Scientist: The target is an endonuclease/exonuclease/phosphatase family protein from Sphingobacterium, possibly one domain of it. The binder is an 81-residue minibinder.
Target sequence: MRKINHLLGLCLLLIFTINCGKAQQQINNSPPEDLKIMSYNIHHANPPSKPEVIDLEAIIATIRQENPDLVALQEVDVRTKRSGQIDQAKLIAEALGMHYYFEKAIDFDGGEYGQAILSKKPFTNPQVHRLSSVAESKAEPRILVTIDITLDNNLSITFATTHLDAQRNPQNRHLQAKELADIAANNNLPMLIAGDLNMTTDQEAFAILGKVLRPTCTACGFTIPVINPNKTIDFILTRIQDSWKVVSHQVVQEHYASDHLPVTAVLRWIR
Starting design: MDYSDEEHHEKYKEMEKMKREMLERIANGMSEEEFEKMKEEFRDRFPGFPEKDDFLNTVEDMYSNPPEDLPDYRSFFFGDE

This is the structural model for those sequences.
Amino acid sequence: MRKINHLLGLCLLLIFTINCGKAQQQINNSPPEDLKIMSYNIHHANPPSKPEVIDLEAIIATIRQENPDLVALQEVDVRTKRSGQIDQAKLIAEALGMHYYFEKAIDFDGGEYGQAILSKKPFTNPQVHRLSSVAESKAEPRILVTIDITLDNNLSITFATTHLDAQRNPQNRHLQAKELADIAANNNLPMLIAGDLNMTTDQEAFAILGKVLRPTCTACGFTIPVINPNKTIDFILTRIQDSWKVVSHQVVQEHYASDHLPVTAVLRWIR
Amino acid sequence: MDYSDEEHHEKYKEMEKMKREMLERIANGMSEEEFEKMKEEFRDRFPGFPEKDDFLNTVEDMYSNPPEDLPDYRSFFFGDE
Repeated sequence: MRKINHLLGLCLLLIFTINCGKAQQQINNSPPEDLKIMSYNIHHANPPSKPEVIDLEAIIATIRQENPDLVALQEVDVRTKRSGQIDQAKLIAEALGMHYYFEKAIDFDGGEYGQAILSKKPFTNPQVHRLSSVAESKAEPRILVTIDITLDNNLSITFATTHLDAQRNPQNRHLQAKELADIAANNNLPMLIAGDLNMTTDQEAFAILGKVLRPTCTACGFTIPVINPNKTIDFILTRIQDSWKVVSHQVVQEHYASDHLPVTAVLRWIR
Repeated sequence: MDYSDEEHHEKYKEMEKMKREMLERIANGMSEEEFEKMKEEFRDRFPGFPEKDDFLNTVEDMYSNPPEDLPDYRSFFFGDE
């Protein structure tokens, strides 16, 4: 008597999950006006479970599966000995058929370590802003990297990647949050900032950003650690003054390729 | 203070070895006093190297919120597979 109910329940659950997957794929082929953004701290393509292994293909596959229009990458190695003296930004971009710009934060290990922007479309005006830190803090140098891009609807925007200070004392994050807010407020184009902010939404540095910028998530999914995630520190931000509508926001459940989970958002310009 | 490329790479290898030692000792039940001491030593030995504070935050989170199954923790970070 109860066995028939269990079999019917399992069949319905299986059918439901298959249909939901297909509908999700169709939604991902949005009109050209929609813009899919990804932020990904890739940890120089070293999976945390495999010390000293570089698995660039796992990073590439993760990005390819999401099919974003613009990607903000943090912790990118270019010609470092630890990563086998390869240009990670170039190899990722070439494998995906995307345009790219890499900017170093520091010279490191015989090469460079920094951030990259990937784009399906060509862009212009790559710039770097070197962010402030308190000298005695001995903080890792931090940057904001920007590009300008004209979308299919002829809207020109600035897209940016950043990776803010990680020290436990929040003093440098407060300075850098203020700098980001000032740069965003004074930017002549609508502006998107994506990256590893090394802060949660309840922290003062996030309130500083919040005077000008807002995250694409409301109930933000956790991005770290990749085993038993319990914090959100990776974000996609829009300017409050810009006319973006958030169509969707997701944390990508990729637990192998990096020590952060990727974040995506689909945005629509209104008016 | 600039390192040659070879010296810089040797310092990087020292840092990675110490990161592995910290993870191993955390997995084996490191005391809070030992943990705080190792974090301070790690911070002092590798000034200006990237990802240090990211790593320190990661181990702090893991030390404070250990996974329910310790073998999964070891397998995930030490590559027992």
What does the site look like?

Colleague: It is mixed. The target offers a greasy patch around I106, F108 and Y113, another at P48, V226 and I227, and charged or polar ground between them: R82, E75, E140, R142, H163 and N198. Every structure and every outcome we discuss is computed by a prediction model, not measured at the bench, so real binding remains unknown.

Scientist: Start with Y12H/F49Y/F76P. Residue 12 is on helix 1, 49 in a loop and 76 on helix 4.

Colleague: This candidate ranks far worse, so the starting design stays the working design. F76 packs against the target's P48, V226 and I227, whereas P76 only grazes S49, K50 and P51. H12 keeps R82 but loses F108; Y49 still covers F108. Lost aromatic surface at 12 and 76 may explain it, though the substitutions came together.

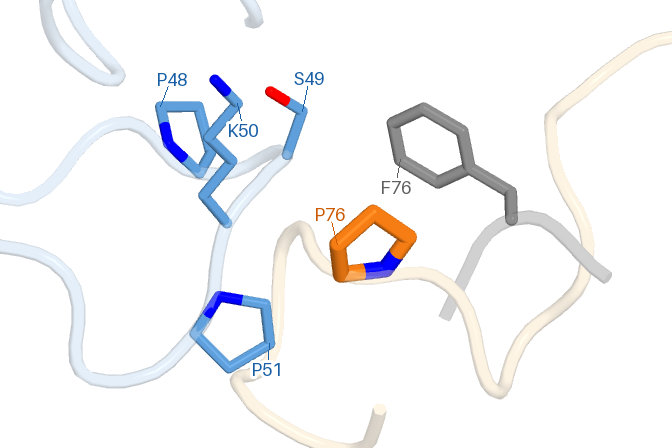
Close-up of F76P with target residues P48, S49, K50 and P51; the old side chain is gray, the new one orange and the target blue. Here and below, any dashes link polar atoms that lie close in one sampled model; the discussion ignores those that don't recur across predictions.

Scientist: And H8Q/Y12W/F76Y, with 8 also on helix 1?

Colleague: It is more likely to bind, by the model, and all three substitutions carry forward. Q8 stays on F108 and its side chain adds a hydrogen bond to the backbone of D109. W12 keeps R82 and F108, and Y76 keeps P48, V226 and I227. Probably it helps that large aromatics still cover the greasy surface, but no single change can be credited.

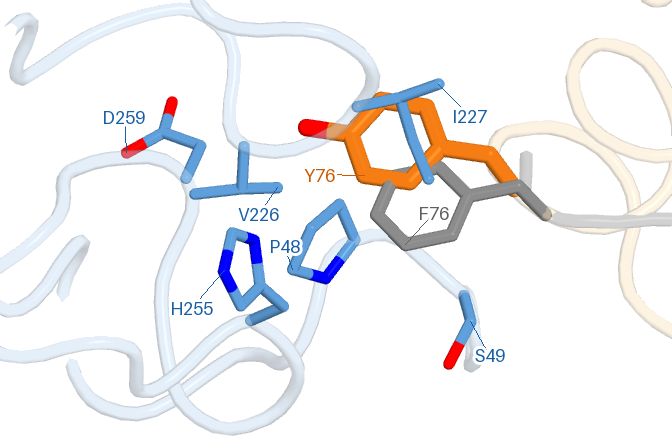
Close-up of F76Y with target residues P48, S49, V226, I227, H255 and D259.

Scientist: Next is W12K/D54T/E60Y. Positions 54 and 60 are on helix 3.

Colleague: Far worse in the ranking; the working design is unchanged. K12 still touches R82 and F108, T54 gains a hydrogen bond to N198, and Y60 loses the contact E60 had with R168. The pose also shifts. One plausible cost is a positive lysine beside the target's positive R82.

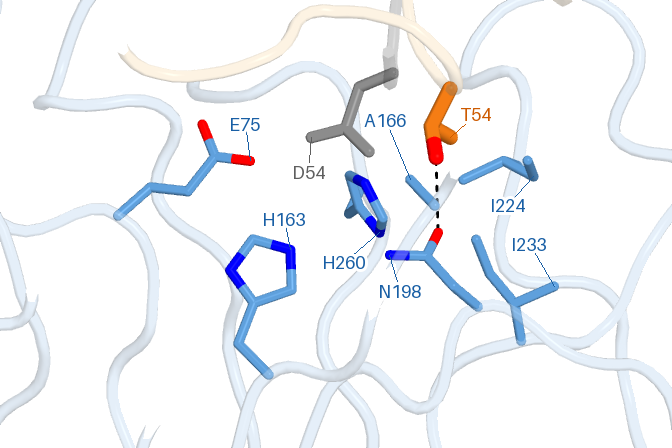
Close-up of D54T with target residues E75, H163, A166, N198, I224, I233 and H260.

Scientist: What about P50F/E51R/Y76S, two loop positions plus helix 4?

Colleague: That candidate is expected to reduce affinity, and it is dropped. F50 keeps I106 but leaves F108 and Y113. E51 had a salt bridge with R82; R51 sits near that same arginine with like charge, though it pairs with E140 instead. S76 merely brushes P48, S49 and K50, perhaps because serine is too small and polar for that patch. The pose moves as well, so blame can't be divided.

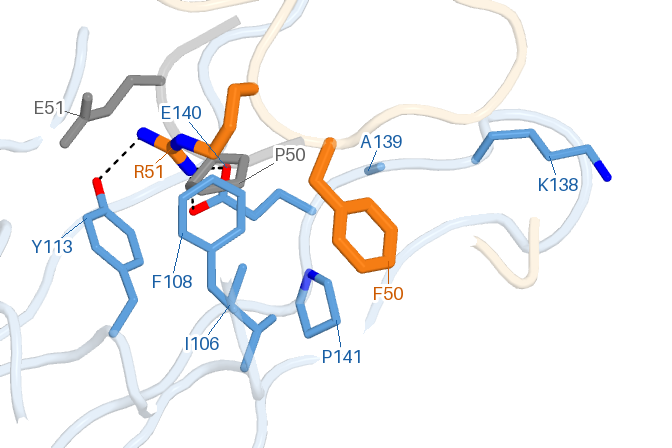
Close-up of E51R and P50F with target residues I106, F108, Y113, K138, A139, E140 and P141.

Scientist: Then P47E/E51F, both in the loop before helix 3?

Colleague: It ranks better, and both substitutions join the working design. P47 had no steady contact; E47 forms a salt bridge with K138. F51 gives up E51's salt bridge with R82 and its hydrogen bonds to H44 and Y113, but packs on R82, F108 and Y113, while its backbone still bonds to E140. Phenylalanine also removes a negative charge from beside E75, which may help. After a shift in pose, D54 reaches N198.

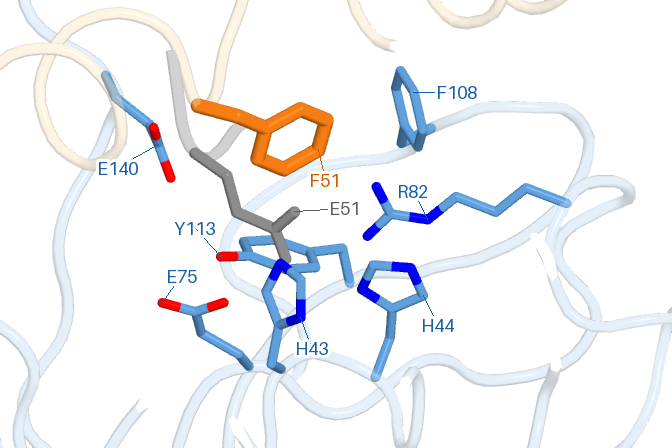
Close-up of E51F with target residues H43, H44, E75, R82, F108, Y113 and E140.

Scientist: R20F/D54E/N65Q: helix 1, helix 3 and the loop after it.

Colleague: About level with the working design, so nothing is carried forward. F20 stays on P51 as R20 did. E54 keeps the salt bridge with R142 and swaps its hydrogen bond from N198 to H163. Q65 loses the backbone hydrogen bond to N228 and only skims N230. Retained charge at 54 may be why little changes.

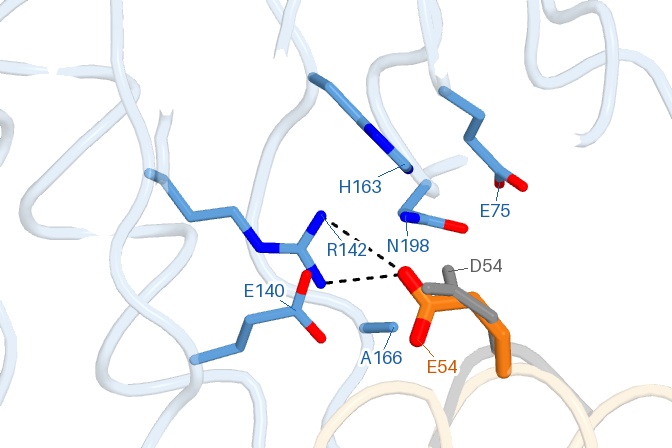
Close-up of D54E with target residues E75, E140, R142, H163, A166 and N198.

Scientist: Now D53T/D54S/M62V, all on helix 3.

Colleague: Less likely to bind, by the model, so the working design stands. T53 packs on A166 and Q167 just as D53 does. S54, however, has no steady contact, losing the salt bridge with R142 and the bond to N198, and V62 no longer reaches P225. The missing negative charge at 54 is a reasonable suspect, with the shorter side chain at 62 another.

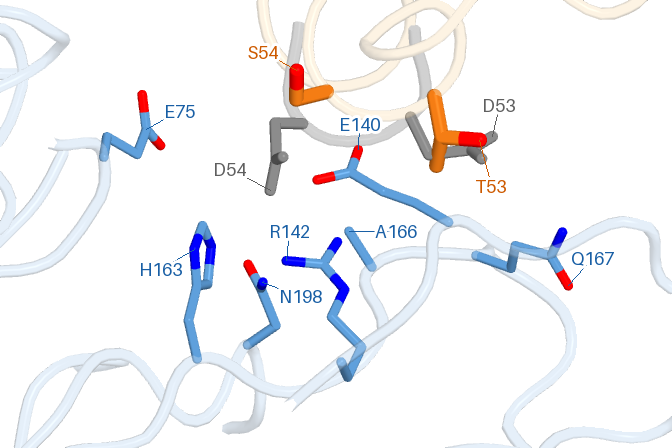
Close-up of D54S and D53T with target residues E75, E140, R142, H163, A166, Q167 and N198.

Scientist: F51W/N57F/Y73A, then. That is the loop, helix 3 and helix 4.

Colleague: Its rank is worse, and the substitutions are discarded. W51 holds everything F51 touched and adds a hydrogen bond to Y113. F57 loses N57's side-chain bond to the backbone of A166, packing on N198 and I233 instead, and A73 lets go of I227. Those losses at 57 and 73 probably matter, but the candidate can't say which weighs more.

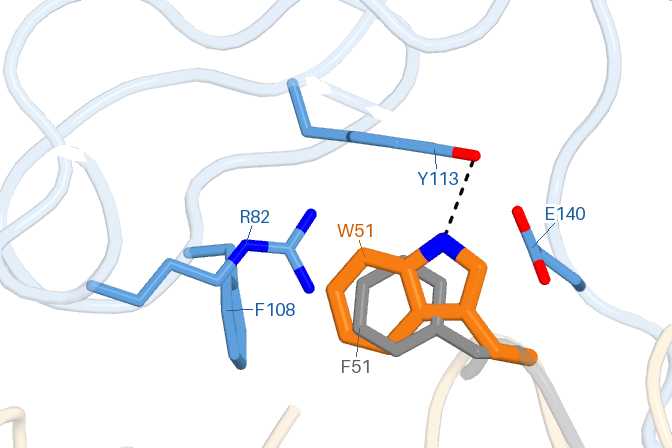
Close-up of F51W with target residues R82, F108, Y113 and E140.

Scientist: How does N57P/N65Y/F77Y fare, with 77 on helix 4?

Colleague: Far worse, leaving the working design in place. P57 makes no steady contact, since proline has no polar side chain to replace the bond to A166. Y65 only skims N228, and Y77 keeps I227 but loses P48. D54 also loses its bond to N198.

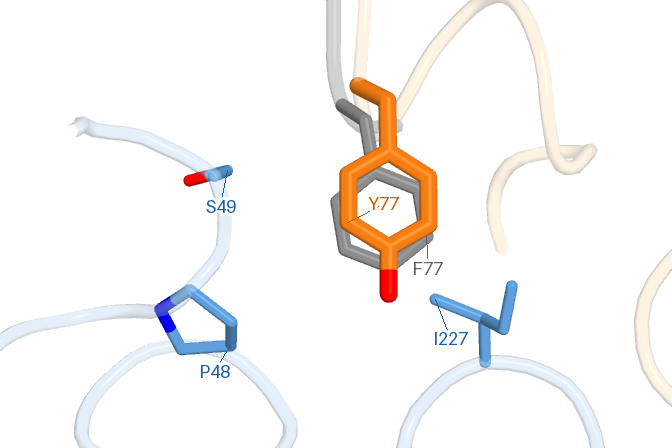
Close-up of F77Y with target residues P48, S49 and I227.

Scientist: And D54N/N65G/Y76N?

Colleague: The model expects reduced affinity; none of the three is kept. In the working design Y76 packs on P48, S49, V226, I227 and H255, and its side chain bonds to the backbone of H255. N76 has none of that. N54 is uncharged and loses the salt bridge with R142, while G65 loses the backbone bond to N228. The pose shifts too. Losing both a charge and an aromatic ring is the likeliest cause.

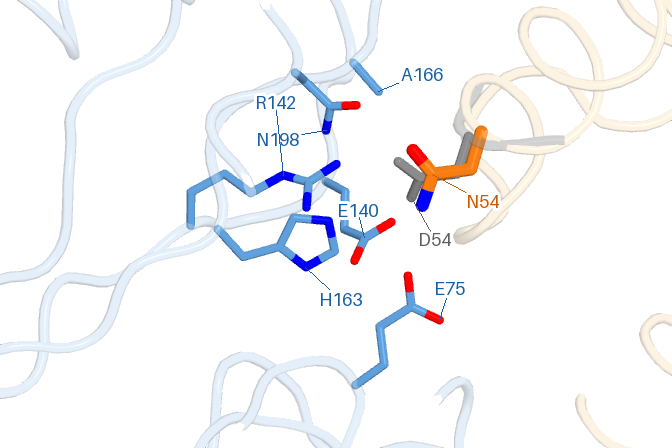
Close-up of D54N with target residues E75, E140, R142, H163, A166 and N198.

Scientist: N65Y/Y76L/F77T keeps one greasy residue on helix 4.

Colleague: Even so, it ranks worse and is set aside. Y65 does well here, bonding to N228 and N230. But L76 holds only I227, and T77 just grazes P51 where F77 packed on P48 and I227. Leucine and threonine are smaller than the aromatics they replace, which may leave this patch poorly covered.

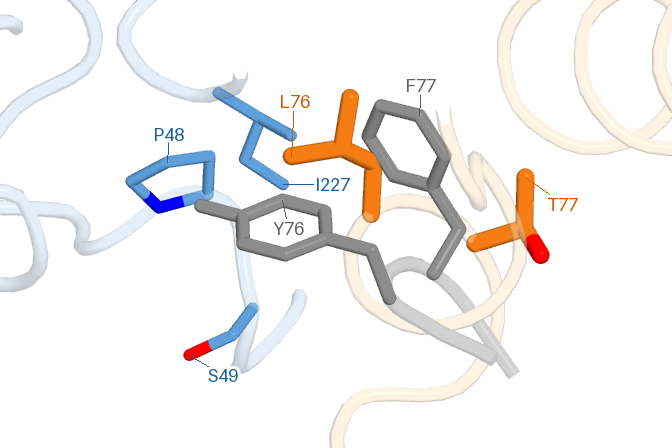
Close-up of Y76L and F77T with target residues P48, S49 and I227.

Scientist: E47R/P66L/D72N?

Colleague: Roughly no change, so the working design stays. R47 drops the salt bridge with K138, as expected between two positive charges. L66 makes no steady contact, N72 packs on I227, and new hydrogen bonds arise elsewhere, including D69 to N228. Such gains may offset the loss.

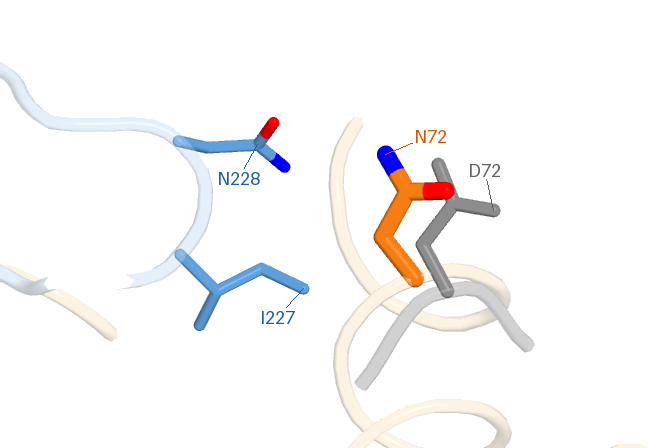
Close-up of D72N with target residues I227 and N228.

Scientist: E24R/V59A/P71E sits on helices 1, 3 and 4. Do these residues touch the target?

Colleague: No, neither before nor after, yet the candidate ranks better and all three substitutions carry forward. The one listed gain is a hydrogen bond from D54 to H163. The contacts don't really explain the improvement.

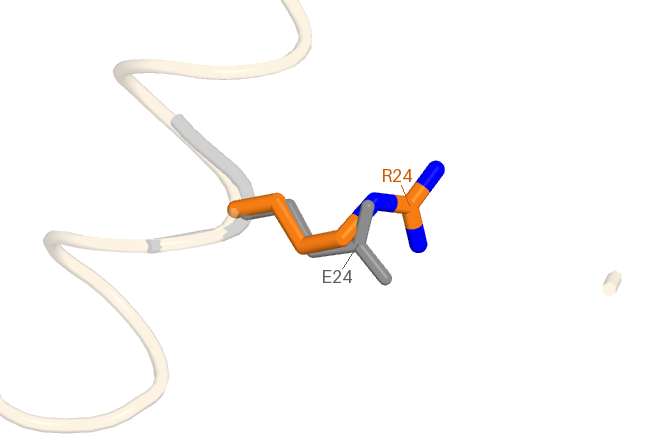
Close-up of E24R, with no target residue close enough to be drawn.

Scientist: F49Q/F51W/Y76P?

Colleague: Far worse, so it goes no further. Q49 loses F108 and P76 loses its whole patch, while W51 again keeps F51's contacts and bonds to Y113. Swapping aromatics for a polar residue and a small proline likely strips away greasy cover.

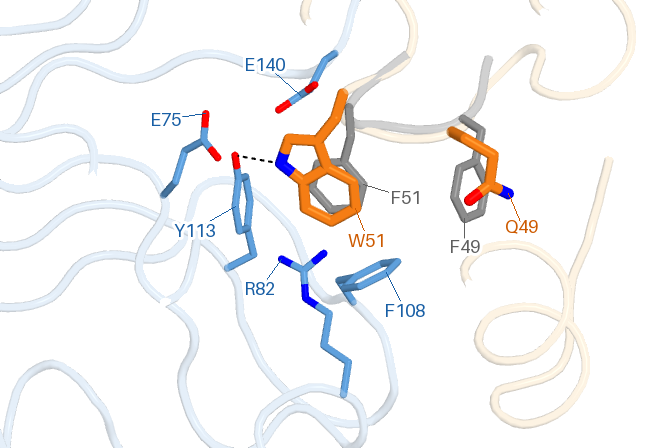
Close-up of F51W and F49Q with target residues E75, R82, F108, Y113 and E140.

Scientist: And F51G/N65Q/P66A?

Colleague: Worse again, and not adopted. G51 keeps the backbone bond to E140 but, having no side chain, can't pack on R82, F108 or Y113. Q65 and A66 both lose backbone bonds to N228, so position 51 may not be the only cause.

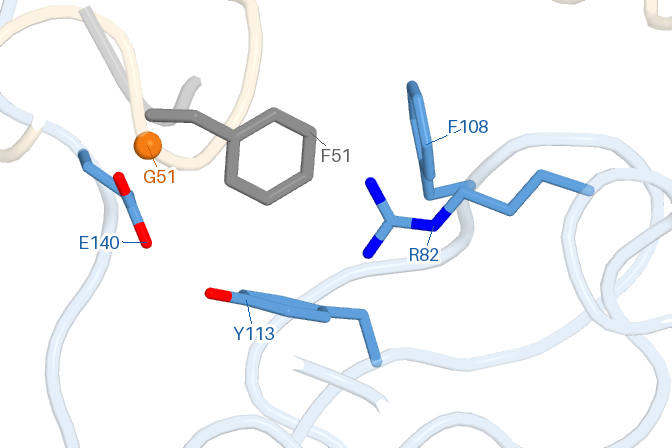
Close-up of F51G with target residues R82, F108, Y113 and E140.

Scientist: So which design stands best overall?

Colleague: The one carrying H8Q/Y12W/E24R/P47E/E51F/V59A/P71E/F76Y, which ranks far better than the start.
Final design: MDYSDEEQHEKWKEMEKMKREMLRRIANGMSEEEFEKMKEEFRDRFEGFPFKDDFLNTAEDMYSNPPEDLEDYRSYFFGDE

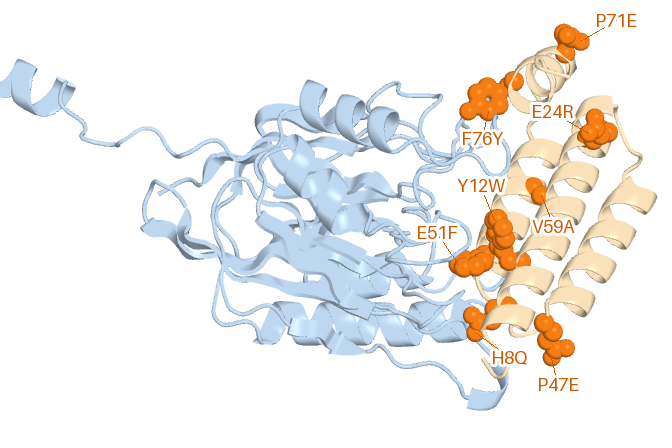
The whole final complex, target pale blue and binder pale orange, with side chains that differ from the start as orange spheres.

Scientist: What does this target want from a binder?

Colleague: The predictions favor aromatics at both greasy patches. Around F108 and R82, that means W12, F49 and F51; W51 keeps the contacts but appears only in losing candidates, alongside other changes. Around P48 and I227, it means Y76 and F77. Proline, serine, asparagine and leucine at 76 all sit in losing candidates, the most consistent pattern here.

Between the patches, an acid at 54 is favored: aspartate and glutamate keep the salt bridge with R142, despite acidic neighbors, while threonine, serine and asparagine appear only in losers. N57 is worth keeping for A166, and N65 for N228, though the evidence at 65 is mixed. E47 pairs with K138, but its loss was tolerated once.

Best avoided are positive charges beside R82, proline at 57 or 76, and small or polar residues facing the greasy patches. Most substitutions were tested in groups, so these are leanings, not proofs.